# Tuning a helical minibinder against a DjlA domain protein

The starting design was an 80-residue minibinder that laid its first two helices across the target, a co-chaperone DjlA N-terminal domain-containing protein from Neisseriaceae.

Target: MRTYASDSPEAMARIVCMCIMADSDIDASEFAELQPALYEAIGLNQQEFMTVLAHYLEDIVSDTQGQRINLLQPERVNTLLQEVNGRSERVNTLATALRICKSDNALNNAELALFRHIMQHWQLDLTDLEIEVSLA

Starting binder: SLDRKDLKFLFERLFDKMKKYANDDPEDIKEFSSYFAKLASKFAGDDEEIKEIVKELKNDDIDRDELEDLADRLLDILDR

Predicted structure:
Amino acid sequence: MRTYASDSPEAMARIVCMCIMADSDIDASEFAELQPALYEAIGLNQQEFMTVLAHYLEDIVSDTQGQRINLLQPERVNTLLQEVNGRSERVNTLATALRICKSDNALNNAELALFRHIMQHWQLDLTDLEIEVSLA
Amino acid sequence: SLDRKDLKFLFERLFDKMKKYANDDPEDIKEFSSYFAKLASKFAGDDEEIKEIVKELKNDDIDRDELEDLADRLLDILDR
């Protein structure tokens, strides 16, 4: 898994990519919701996001050597989370991921477990997210 | 929405990785096939030609040659 600068747009976007890939039911309409949220919260255009997504998906294949491709290994998840350290970056990243994953229905059990894990690792609670998404 | 140029950029890179790392273990081939099906469904799920590729990618008995053929067909669709 390649390294991004701490609190970089790429590090934040990769967390969003991980959350998107955890949801088995996201479709093309949910991805369309992603673009405005990315510009507002993270500061990436579509081509920059596609580069991060491609690199993330490729690095998973390389890290597993094409065997037992597991998107949500706890050690990999924690490595990605360590690249986002600023409170506002953490809140913006998680709020963006939640907006995209909730766009059409409630989160499934796998998504809930992932979001709970991220919140615990980043020491965030629902009050922190309500500051950024209370109007949504 | 993600256009065919962006999808081609994504899938070309992933198919190159698959060709480099894939082995003939049926379980590993199925994991690659499931990985590509998930991606195609997420980013092009309302495309009727791609929906047919996704159905074939979900087959439990897919082998490496079939997976590579499906990958080539997907890239051809994205080039149109």

Binder helix 1 followed the target helix bearing M50, L57, E58 and V61. Helix 2 stretched from target I69 to target M21 and F31. All structures and binding effects here were computed, not measured. Each step modified the working design, the best one up to that point. Residues belong to the binder unless marked as the target's.

## Helix 2 and the neighbouring loops

The first step was K38V/F43W. K38 had grazed target M21 and L71, while F43 rested against target F31 and L53. The pair scored far below the start and was dropped. No reliable pose emerged. Tryptophan may have been too bulky for the phenylalanine's site, but neither swap was tested alone.

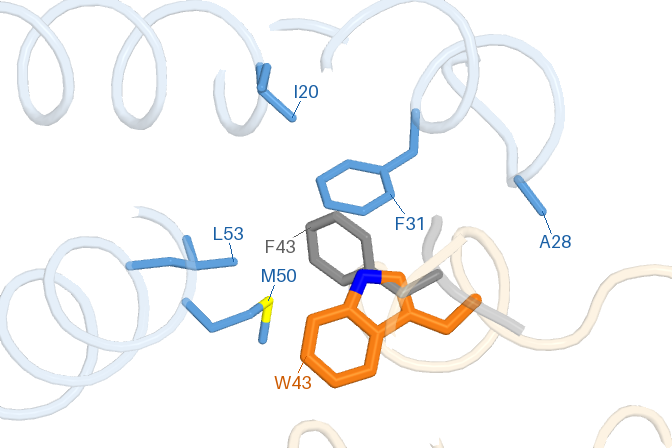
F43W laid onto the earlier pose near target F31, M50 and L53, with the old side chain gray, the new one orange and target residues blue. The close-ups each come from a single predicted structure, whose polar contacts are dashed; the description keeps to bonds found in a majority of the models.

S1H/K38W changed S1, which brushed target A32, along with the lightly engaged K38. This was predicted to impair binding severely, so the start stayed. The binder could not be placed with confidence, leaving no contacts to explain the loss.

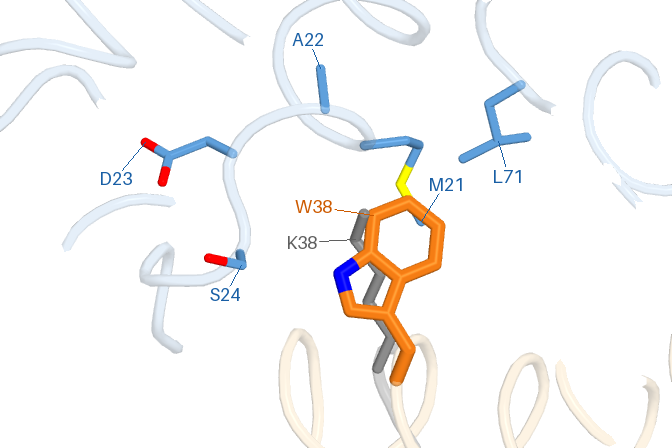
K38W beside target M21, D23 and L71.

In D25Y/D28R, loop residue D25 had no stable partner and D28 only skimmed target Q67. The modelled interface improved, and this became the working design. R28 lay against target G66 and E31 gained packing on target I69, although Y25 found no steady contact. Arginine's reach or the removal of negative charge may have helped.

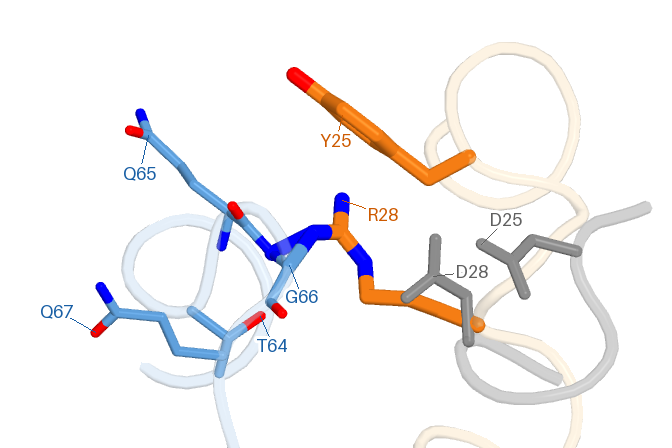
D28R and D25Y near target G66 and Q67, with the old binder laid onto the new pose.

Next came Y35F/A44W. Y35 had hydrogen-bonded to the backbone of target L57 and touched target I60, V61 and I69, while A44 barely reached target A28. The variant scored below the working design and was set aside. F35 sat against target I69 and L71, and W44 made no lasting contact. Losing the hydroxyl's bond was a plausible cost, though A44W could have contributed.

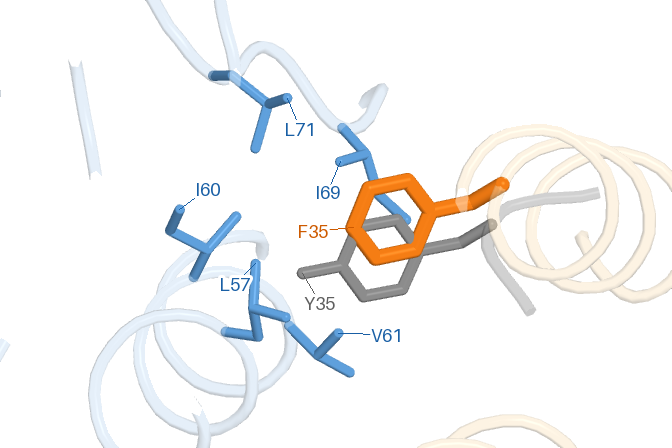
Y35F among target L57, V61, I69 and L71.

Y21F/E31R altered Y21, hydrogen-bonded to target S62, and E31, which leaned on target R68 and I69 and bonded to the latter's backbone. The modelled interface deteriorated sharply, and neither swap was kept. With no dependable pose, the cause was uncertain, but phenylalanine lacks the hydroxyl and a new arginine might repel target R68.

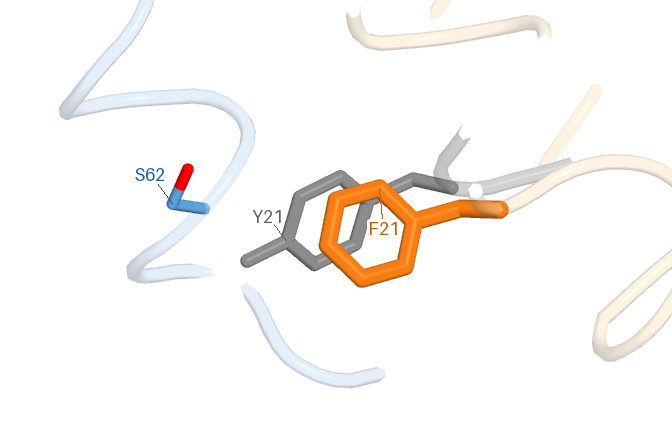
Y21F laid onto the earlier pose beside target S62.

E31D alone shortened that same acid beside target R68 and I69. It was predicted to improve binding and was carried forward. D31 still touched target R68 and kept the backbone bond to target I69. Aspartate has fewer rotatable bonds, so it may have held the same interaction at a smaller cost in flexibility.

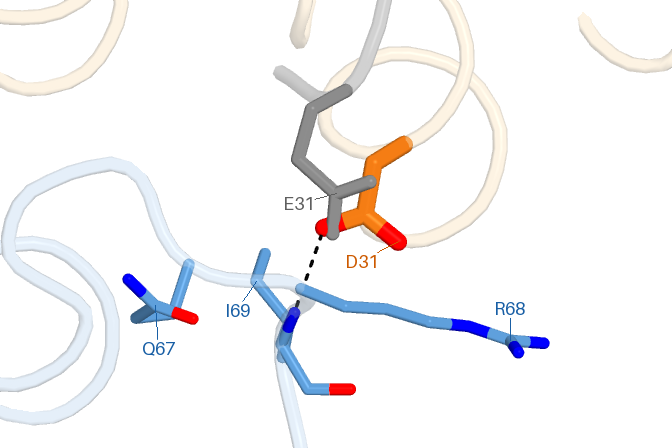
E31D beside target Q67, R68 and I69.

## Helix 1 and its supporting contacts

K17S/K42R replaced two lysines. K17 had lain across target E58 and V61 and bonded to target S62, while K42 touched target M21 and bonded to the backbone of target I20 and D23. The pair scored below the working design and was discarded. R42 added a backbone bond to target M21, but S17 reached only target E58. Serine's poorer coverage probably outweighed any gain.

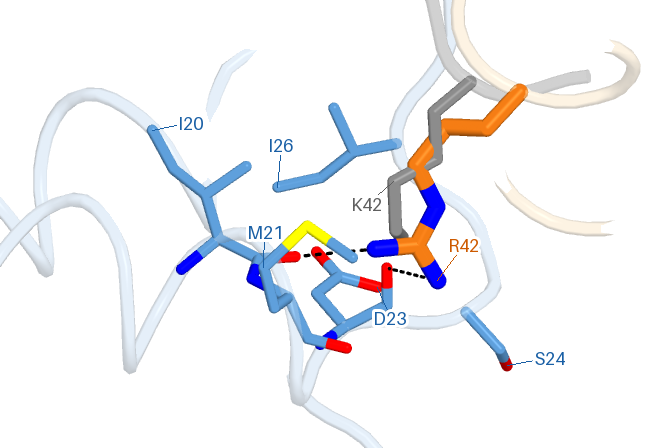
K42R near target I20, M21 and D23.

D6P/K17I changed the same K17 together with D6, which bonded to target Q46 and touched target M50. The modelled interface improved, and both swaps joined the working design. The pose shifted, putting P6 against target Q46 and Q47 and I17 across target L57, E58 and V61, while Y25 and E27 met target Q67. Isoleucine likely suited that largely hydrophobic patch, and proline is often comfortable in a helix's first turn. This step could not divide the credit.

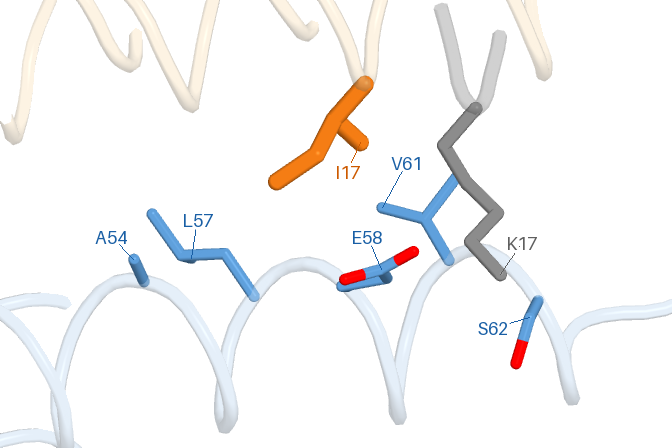
K17I near target L57, E58, V61 and S62.

Before R13V/V54A, R13 touched target A54 and formed a salt bridge with target E58, and V54 on helix 3 met target F31. The swaps were predicted to impair binding greatly and were dropped. In a shifted pose, V13 retained only target A54, and the binder's new A54 lost target F31. Either shortening could have been responsible.

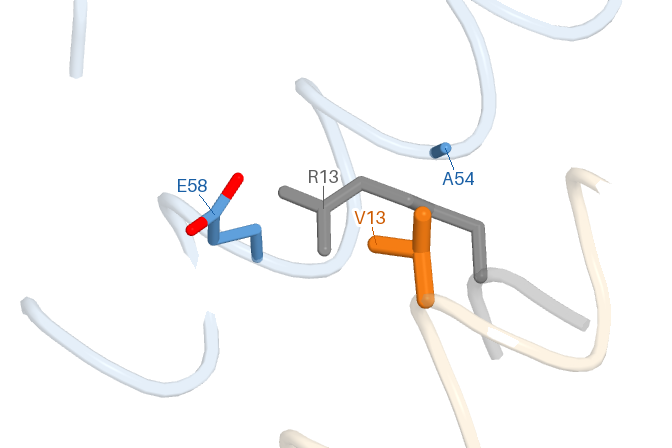
R13V beside target A54 and E58.

R13K put a different positive side chain against target A54 and E58. It scored about level with the working design, which kept its arginine. K13 preserved both the packing and the salt bridge, suggesting that arginine's particular head group was unnecessary.

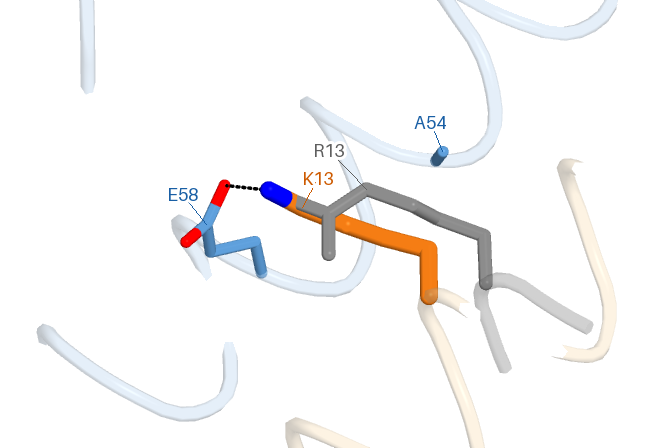
R13K beside target A54 and E58.

F9W/R13K repeated that swap and enlarged F9, which covered target Q47, M50 and T51. Predicted binding was essentially unchanged, and the working design stood. W9 extended to target A54, while K13 merely grazed it and lost the salt bridge. Either extra packing compensated, or the bridge mattered little.

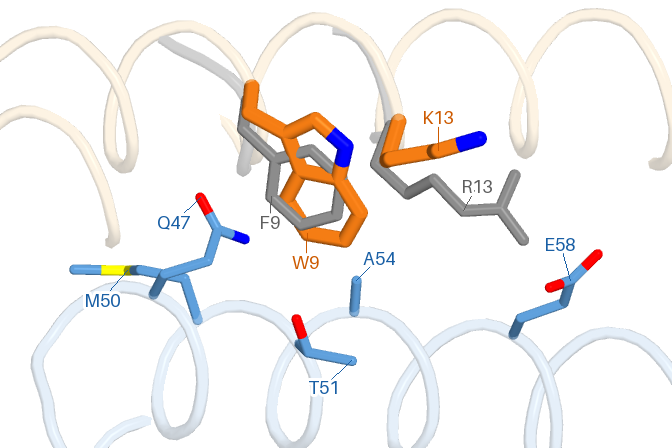
F9W and R13K near target Q47, M50, T51, A54 and E58.

I17Y/A37F placed rings at I17, which spanned target L57, E58 and V61, and at A37, which hardly touched target I26. The modelled interface deteriorated badly, and the pair was rejected. As the pose moved, Y17 bonded to the backbone of target E58 but lost target L57, and F37 had no steady partner. Tyrosine may have been too large, since contacts from F9, Y21 and Y25 also disappeared.

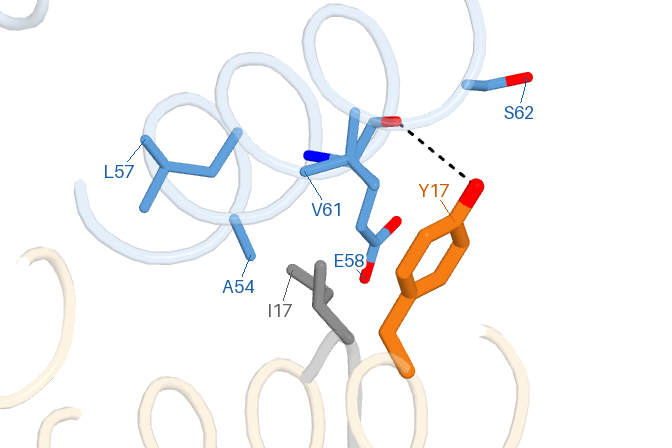
I17Y near target L57, E58 and V61.

I17W/S41M varied the same isoleucine along with S41, which sat against target F31. It scored far below the working design and was not kept. W17 touched only target E58 and V61, and M41 met target I26. The same F9, Y21 and Y25 contacts vanished, pointing to excess bulk at position 17, although neither aromatic was tested alone.

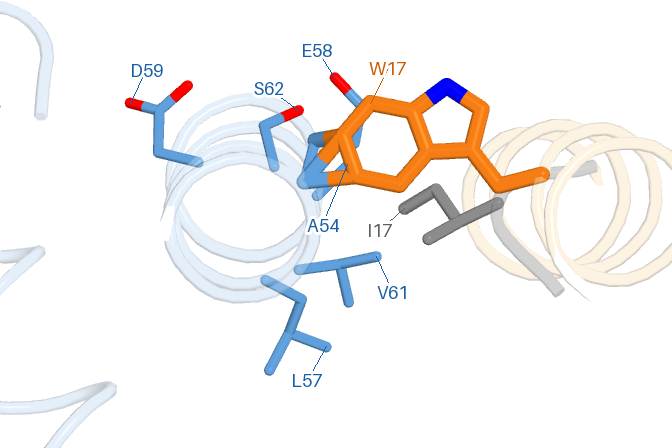
I17W near target L57, E58 and V61.

## The two ends of helix 2

In R28K/F43M, R28 had bonded to the backbone of target T64 and G66 and touched target I69. F43 was nestled among target I20, L34, F49, M50 and L53. The pair was predicted to impair binding heavily and was abandoned. No trustworthy pose remained. Lysine may have failed to reproduce arginine's bonds, or methionine to fill the pocket as the ring did.

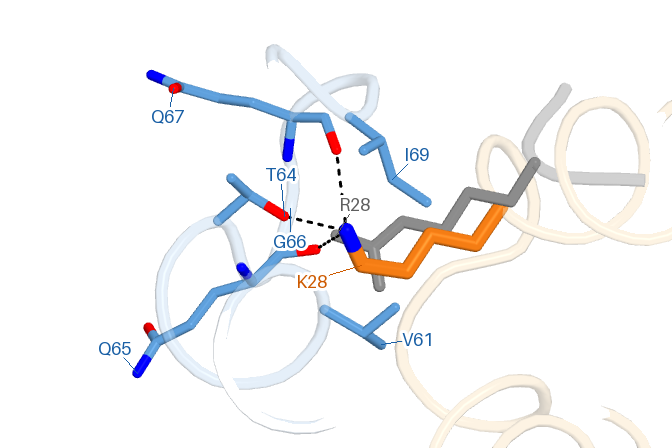
R28K near target T64, G66 and I69.

## The front half of helix 1

P6N exchanged the proline resting on target Q46 and Q47. It scored far below the working design, so proline stayed. N6 kept both neighbours and even hydrogen-bonded to target Q46, but F9 lost target M50, and Y25 and E27 lost target Q67. This single swap showed that position 6 mattered, perhaps because proline's rigidity helped seat the binder.

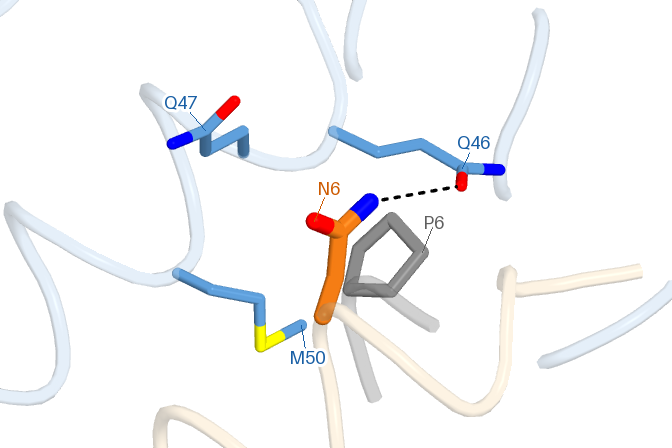
P6N beside target Q46, Q47 and M50.

L14M lengthened a side chain that only just reached target L57. The modelled interface deteriorated, and leucine was retained. M14 did settle against target L57, but F9, Y25 and E27 lost the same contacts as with P6N. The local gain apparently disturbed the wider fit.

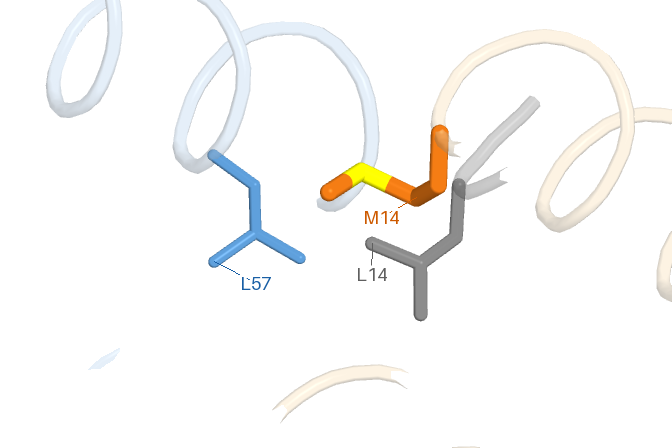
L14M beside target L57.

## The whole interface

The best design carried D6P/K17I/D25Y/D28R/E31D. It scored far above the start, with a confidently predicted interface.

Final binder: SLDRKPLKFLFERLFDIMKKYANDYPERIKDFSSYFAKLASKFAGDDEEIKEIVKELKNDDIDRDELEDLADRLLDILDR

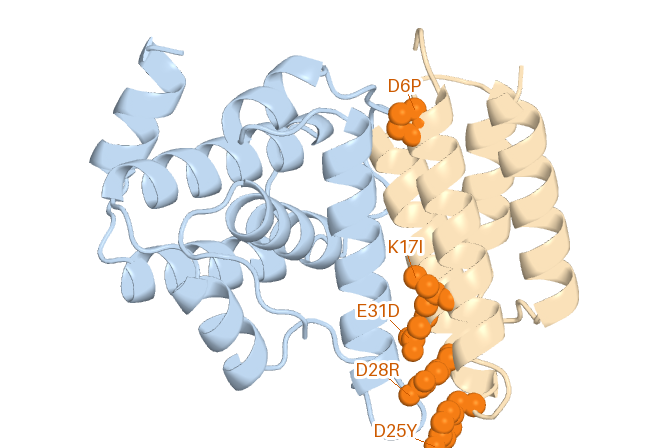
The final complex, with the target pale blue, the binder pale orange and side chains that differ from the start as orange spheres.

Along helix 1, the predictions favored proline at 6, an aromatic at 9 and leucine at 10 near target M50, arginine or lysine at 13, and a medium-sized hydrophobe at 17 over target L57 and V61. At the target's T64 to I69 loop, they favored arginine at 28 and a short acid at 31, both bonding to backbone. The best model also kept Y21, Y35 and F43, the last in a hydrophobic pocket, with K42 paired to target D23 and D104.

The predictions argued directly against asparagine at 6 and methionine at 14. Less certainly, because the swaps came in pairs, they disfavored serine or large rings at 17, a positive charge at 31, and replacing F43. An added local contact was generally a poor trade when contacts elsewhere came apart.